# Shaping a nanobody against a bacterial GIY-YIG domain-containing protein

How does a binder cover exposed hydrophobic side chains while also satisfying the backbone groups and acidic residues among them? That is the problem posed by this site on a bacterial GIY-YIG domain-containing protein, where helices, loops and a strand meet. All structures and effects on binding described here are computational predictions, with no experimental measurement behind them.

Target sequence: MEWQPCVYILASRRHGTLYVGVTSNLIGRLIQHREGLIPGFTSRYGVHRLVWYDVADTMEAAIHREKQLKRWNRDWKLRLIEEHNPGWDDLALGLGLPPVKESDT

Starting nanobody: QVQLQESGGGLVQAGGSLRLSCAASGYLFGLVFMGWYRQAPGKEREFVAAINRGGDTEYADSVKGRFTISRDNAKNTVYLQMNSLKPEDTAVYYCAALLAEGRRLKLYWGQGTQVTVSS

Numbering is sequential along each chain rather than by an antibody scheme. At the start, the binder's CDR3 loop lies along target Y53, D54 and V55. CDR1 meets target Q4 and I27, CDR2 reaches target N25, and the framework touches target I31, L95, G96 and P98. Each trial makes substitutions in the template, the best binder so far, and is judged against it.

## N to T at position 52

What does a threonine do at this CDR2 position? The modelled interface holds about level, and the template is kept. Binder N52 only grazes target M1 and W3, whereas T52 rests against W3, as binder F33, A50 and E58 now do too. Extra contacts alone evidently need not make a better design.

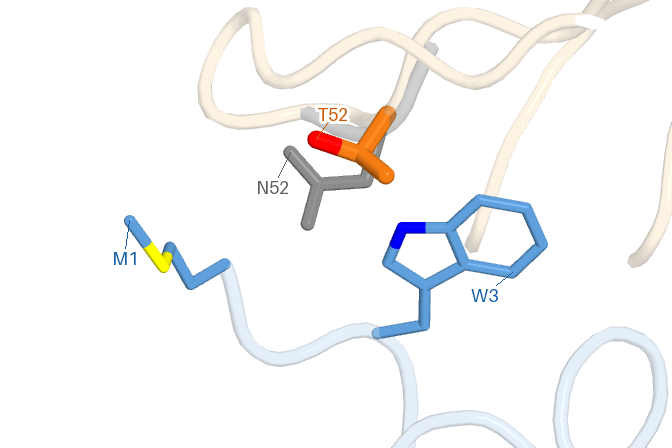
N to T at position 52 beside target M1 and W3, with the old side chain gray, the new one orange and target residues blue. Here and below, any dashes link polar atoms that lie close in one sampled model; a bond that most other predictions lack is treated as absent in the text.

## V to Q at position 32, N to Y at position 52

How do larger side chains fare in CDR1 and CDR2? The design is far less likely to bind, by the model. Binder V32 touches target Q4 in the template and N52 brushes target M1 and W3, but the variant cannot be placed reliably. Crowding near the target's N-terminus is a possible cause.

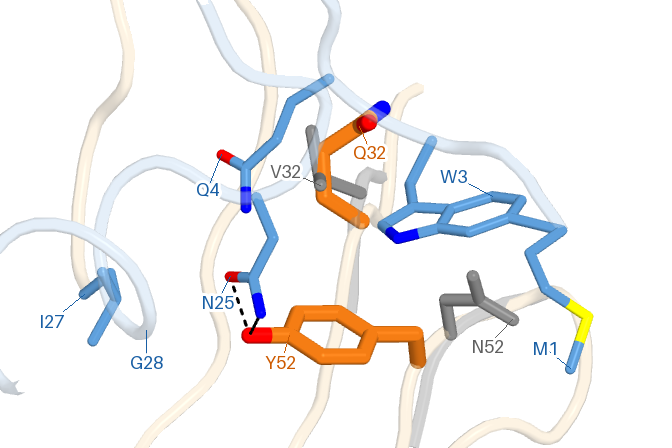
V to Q at position 32 and N to Y at position 52, near target M1, W3 and Q4.

## R to N at position 103, R to F at position 104

What if both CDR3 arginines are replaced? The modelled interface deteriorates. Binder R103 forms a salt bridge with target D54 and pairs its backbone with target V55, while R104 lies against target Y53 and hydrogen-bonds to its backbone. The new contacts are uncertain, but neutral asparagine cannot keep the salt bridge, which may contribute.

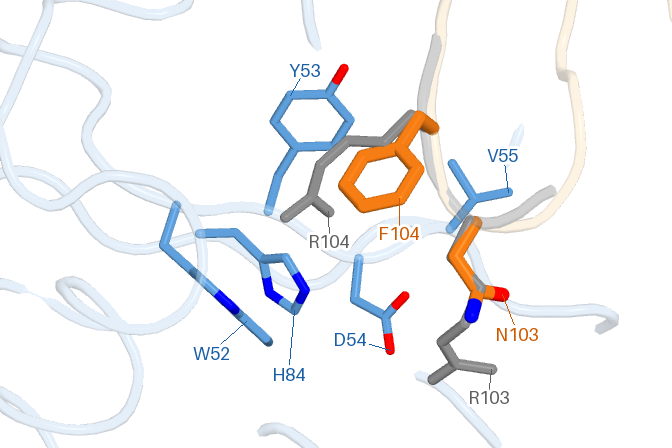
R to N at position 103 and R to F at position 104, with target Y53, D54 and V55.

## R to F at position 53, L to V at position 105

What comes of a ring in CDR2 and a shorter side chain in CDR3? The modelled interface deteriorates sharply, leaving no dependable arrangement. Binder R53 has no steady partner, but L105 nestles among target Y53, V55 and L95. Valine may be too short for that hydrophobic patch, although the new phenylalanine could also be responsible.

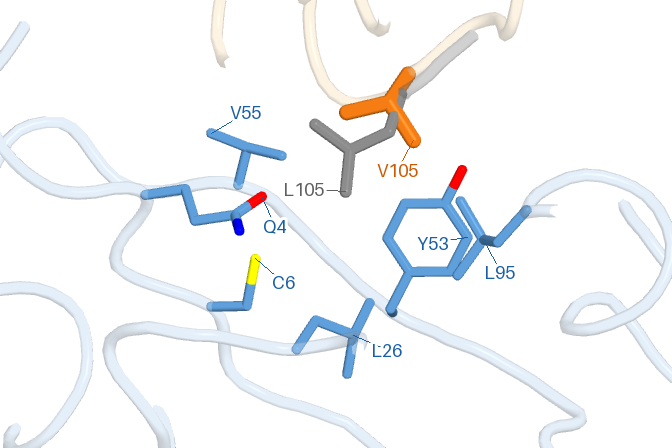
L to V at position 105, among target L26, Y53, V55 and L95.

## F to W at position 33, R to P at position 104

How does the site receive tryptophan in CDR1 and proline in CDR3? By the model, binding becomes much less likely. Binder F33 covers target I27 and R104 bonds to the backbone of target Y53, while their replacements cannot be located with confidence. Proline lacks an amide hydrogen and restricts the backbone, so it may disturb pairing with the strand. Tryptophan's bulk could matter too.

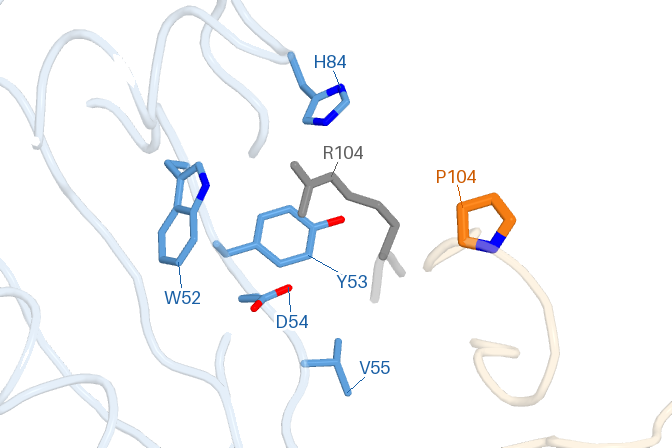
R to P at position 104, laid onto the template's pose beside target Y53, D54 and V55.

## V to Y at position 32, R to V at position 53

What happens when CDR1 gains a ring and CDR2 loses a charge? The variant is less likely to bind, by the model, and its placement is unresolved. Since binder V32 touches target Q4 and binder R53 makes no lasting contact, the tyrosine is the likelier cause, though the pair does not isolate it.

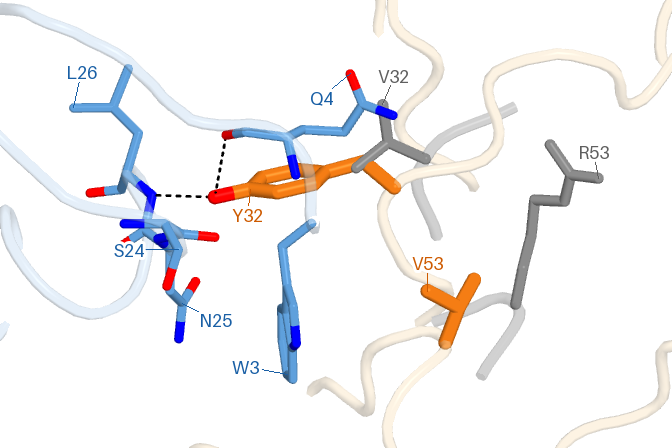
V to Y at position 32 and R to V at position 53, near target W3, Q4 and N25.

## V to M at position 32

What does methionine alone do at this CDR1 position? The modelled interface deteriorates. Valine's contact with target Q4 gives way to an uncertain arrangement. Glutamine, tyrosine and methionine all reach farther than valine and all appear in poorer designs, suggesting that this position suits a compact side chain.

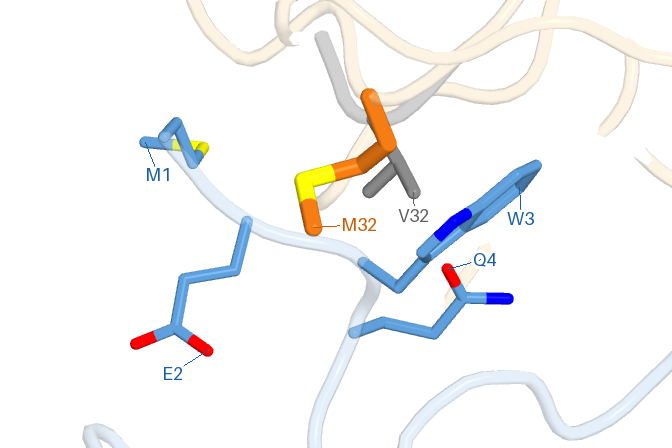
V to M at position 32, next to target W3 and Q4.

## R to M at position 104, L to F at position 105

How do methionine and phenylalanine fare side by side in CDR3? The modelled interface improves, and this design becomes the template. Binder F105 keeps leucine's contacts with target Y53, V55 and L95, including the backbone hydrogen bond to Y53, and also reaches target Q4 and L26. Binder M104 still leans on target Y53 but loses arginine's hydrogen bond. Elsewhere, binder F33 and N52 settle against target W3. The ring plausibly fills the hydrophobic patch more fully, but the gain belongs to the pair.

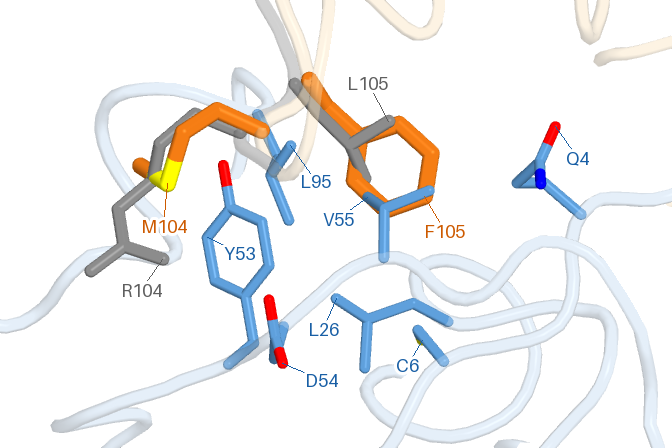
R to M at position 104 and L to F at position 105, with target Q4, L26, Y53, V55 and L95.

## R to E at position 53, A to Q at position 100

What follows a charge reversal in CDR2 and a longer residue in CDR3? The modelled interface deteriorates greatly, with no trustworthy placement. In the template, binder R53 skims target E2 and A100 sits against target Q4. Glutamate might repel E2, and glutamine might not fit where alanine does.

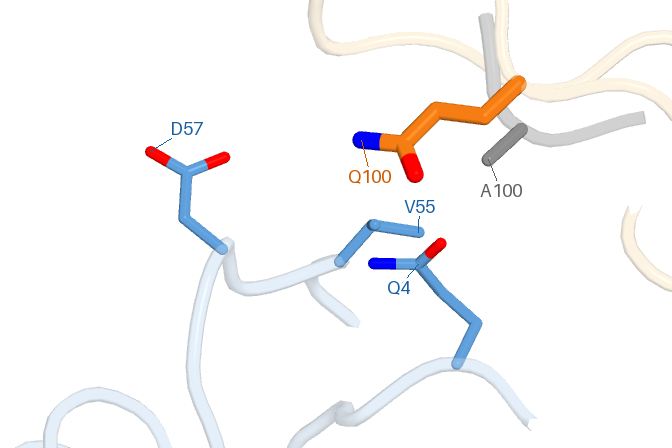
A to Q at position 100, laid onto the template's pose near target Q4, V55 and D57.

## M to R at position 104, L to A at position 107

What if CDR3 regains an arginine while a leucine is trimmed? The model makes this design far less likely to bind. Binder M104 contacts target Y53 and L107 contacts target L95, but the variant's geometry is unclear. Because the starting design accommodates R104, lost hydrophobic cover over L95 is a reasonable suspect, perhaps compounded by the reversion.

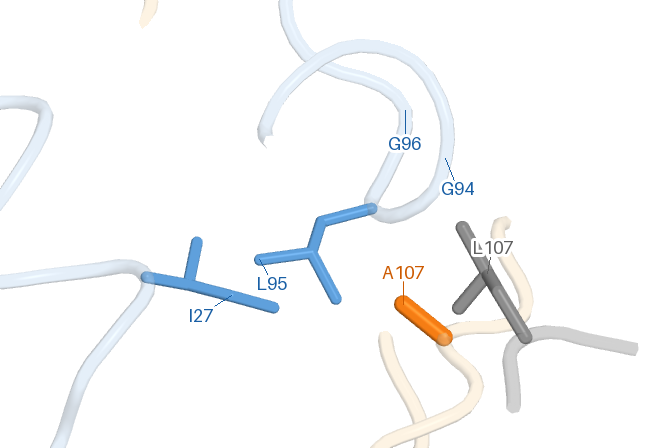
L to A at position 107, beside target G94, L95 and G96.

## R to M at position 103, M to F at position 104

How does a more hydrophobic CDR3 fare? It is much less likely to bind, by the model, and finds no settled position. Methionine cannot replace the charge pairing of binder R103 with target D54. Phenylalanine may also suit target Y53 less well than binder M104 does, but it is never tested alone.

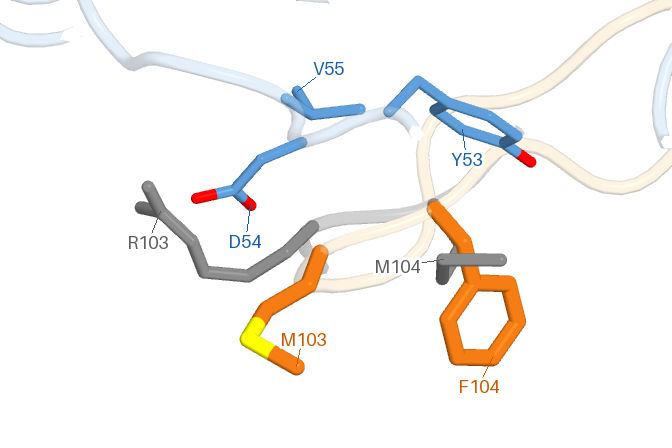
R to M at position 103 and M to F at position 104, along target Y53, D54 and V55.

## F to I at position 33, D to V at position 56

What do branched aliphatic residues bring to CDR1 and CDR2? A large deterioration of the modelled interface follows. Binder F33 spans target W3 and I27, and binder D56 also touches W3. No reliable structure shows the replacements, so poorer packing around that tryptophan is only an inference.

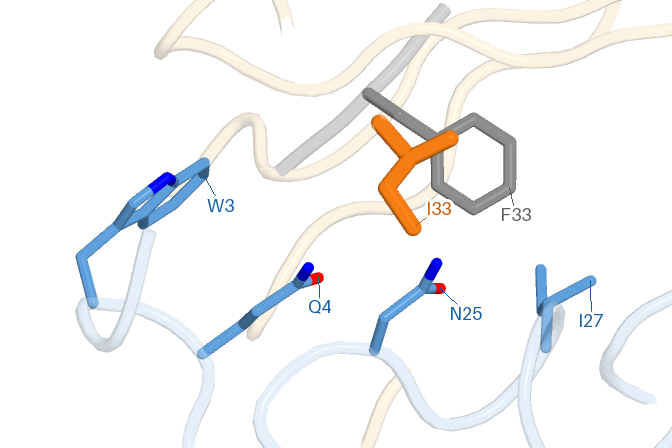
F to I at position 33, near target W3 and I27.

## G to R at position 54, E to W at position 58

What is the effect of arginine and tryptophan in CDR2? The design is more likely to bind, by the model, and both substitutions enter the template. Binder R54, like the glycine, hardly reaches target E2. Position 58 shifts its contact from target G28 to N25, and binder D56 leaves target W3. These contacts do not explain the gain, though a less negative loop may suit this acidic site.

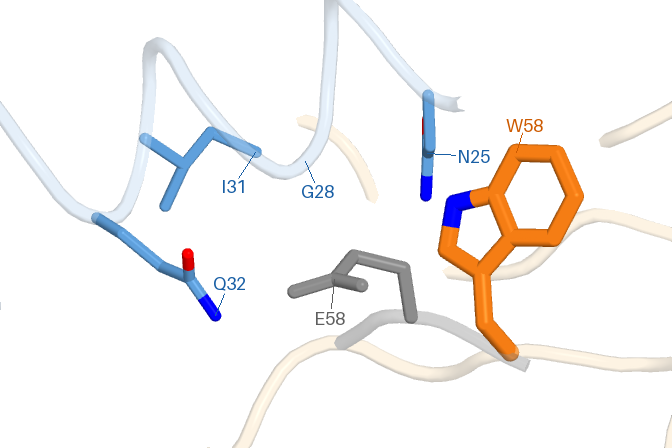
E to W at position 58, with target N25, G28 and I31.

## R to Y at position 103, M to G at position 104

Where do tyrosine and glycine in CDR3 lead? The modelled interface deteriorates severely, and the new contacts cannot be trusted. Tyrosine removes the charge facing target D54, while glycine removes the side chain resting on target Y53 and may loosen the loop. Either loss could account for the result.

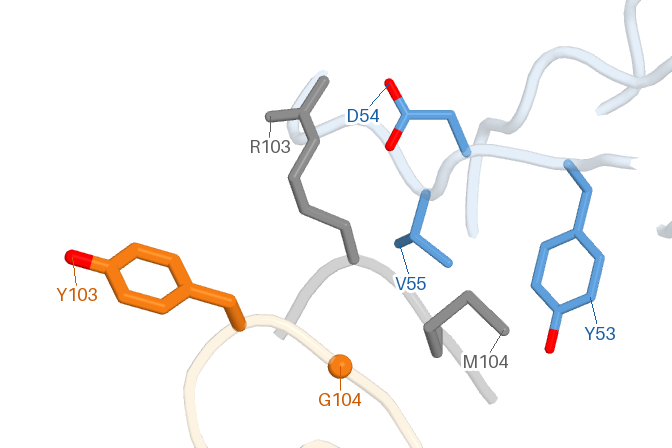
R to Y at position 103 and M to G at position 104, laid onto the template's pose by target Y53, D54 and V55.

## W to L at position 58

What does leucine do in place of this CDR2 tryptophan? The modelled interface improves greatly, giving a new template. Binder W58 touches target N25, whereas L58 lies against target W3 and G28. Binder D56 regains target W3, and framework residues Y37 and F47 add packing against target L95 and I27, respectively. This substitution alone earns the credit, perhaps because a smaller hydrophobic side chain lets the whole face seat more closely.

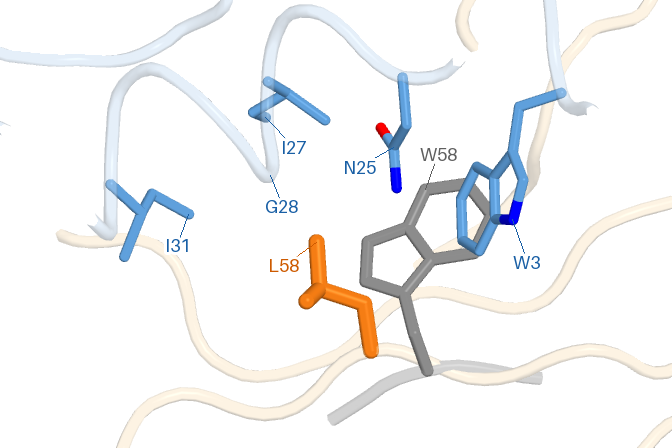
W to L at position 58, among target W3, N25, I27 and G28.

## N to D at position 52, L to I at position 58

How do two conservative CDR2 substitutions fare? By the model, the variant is far less likely to bind, so the template stays. Binder N52 and L58 both contact target W3, but D52 and I58 meet target M1 instead. Binder Y37, F47 and A50 lose their packing against target L95, I27 and W3, respectively. The added charge, or isoleucine's branching nearer the backbone, may shift the binder.

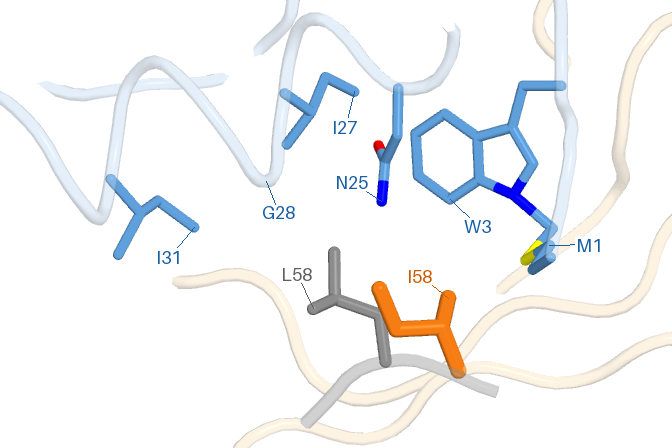
L to I at position 58, near target M1, W3 and G28.

## The resulting nanobody

The best design combines G to R at position 54, E to L at position 58, R to M at position 104 and L to F at position 105. By the model, it is far more likely to bind than the starting nanobody, and its interface is predicted with confidence.

Final sequence: QVQLQESGGGLVQAGGSLRLSCAASGYLFGLVFMGWYRQAPGKEREFVAAINRRGDTLYADSVKGRFTISRDNAKNTVYLQMNSLKPEDTAVYYCAALLAEGRMFKLYWGQGTQVTVSS

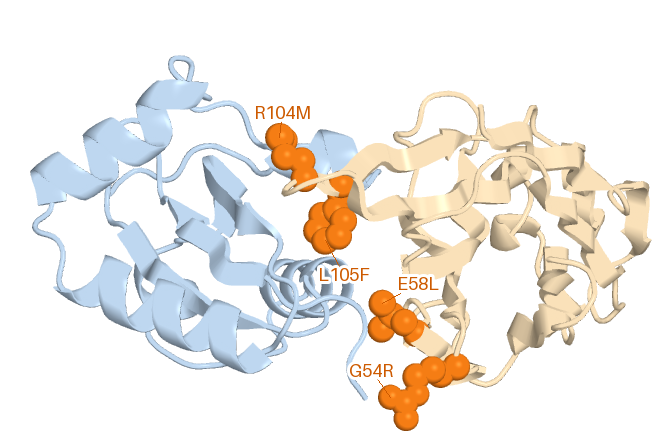
The whole complex, with the target pale blue, the binder pale orange and side chains that differ from the start as orange spheres.

## What does this target want from a binder?

Along the target's strand, the predictions favor a CDR3 that combines backbone hydrogen bonds with a positive R103 opposite target D54. They favor M104 against target Y53 together with an aromatic F105 among target L26, Y53, V55 and L95. Binder Y37, L98, L107 and W109 complete the largely hydrophobic cover over target L95 and G96.

Around target W3, Q4 and the nearby helix, they favor compact residues at binder positions 32 and 100, phenylalanines at 33 and 47, and a small neutral residue at 52. Leucine at 58 has the clearest individual support.

The predictions argue against enlarging position 32. They also caution against enlarging 100, shortening 105 or 107, removing the charge at 103, placing proline or glycine at 104, and adding acidic residues at 52 or 53, although these cautions all rest on paired substitutions.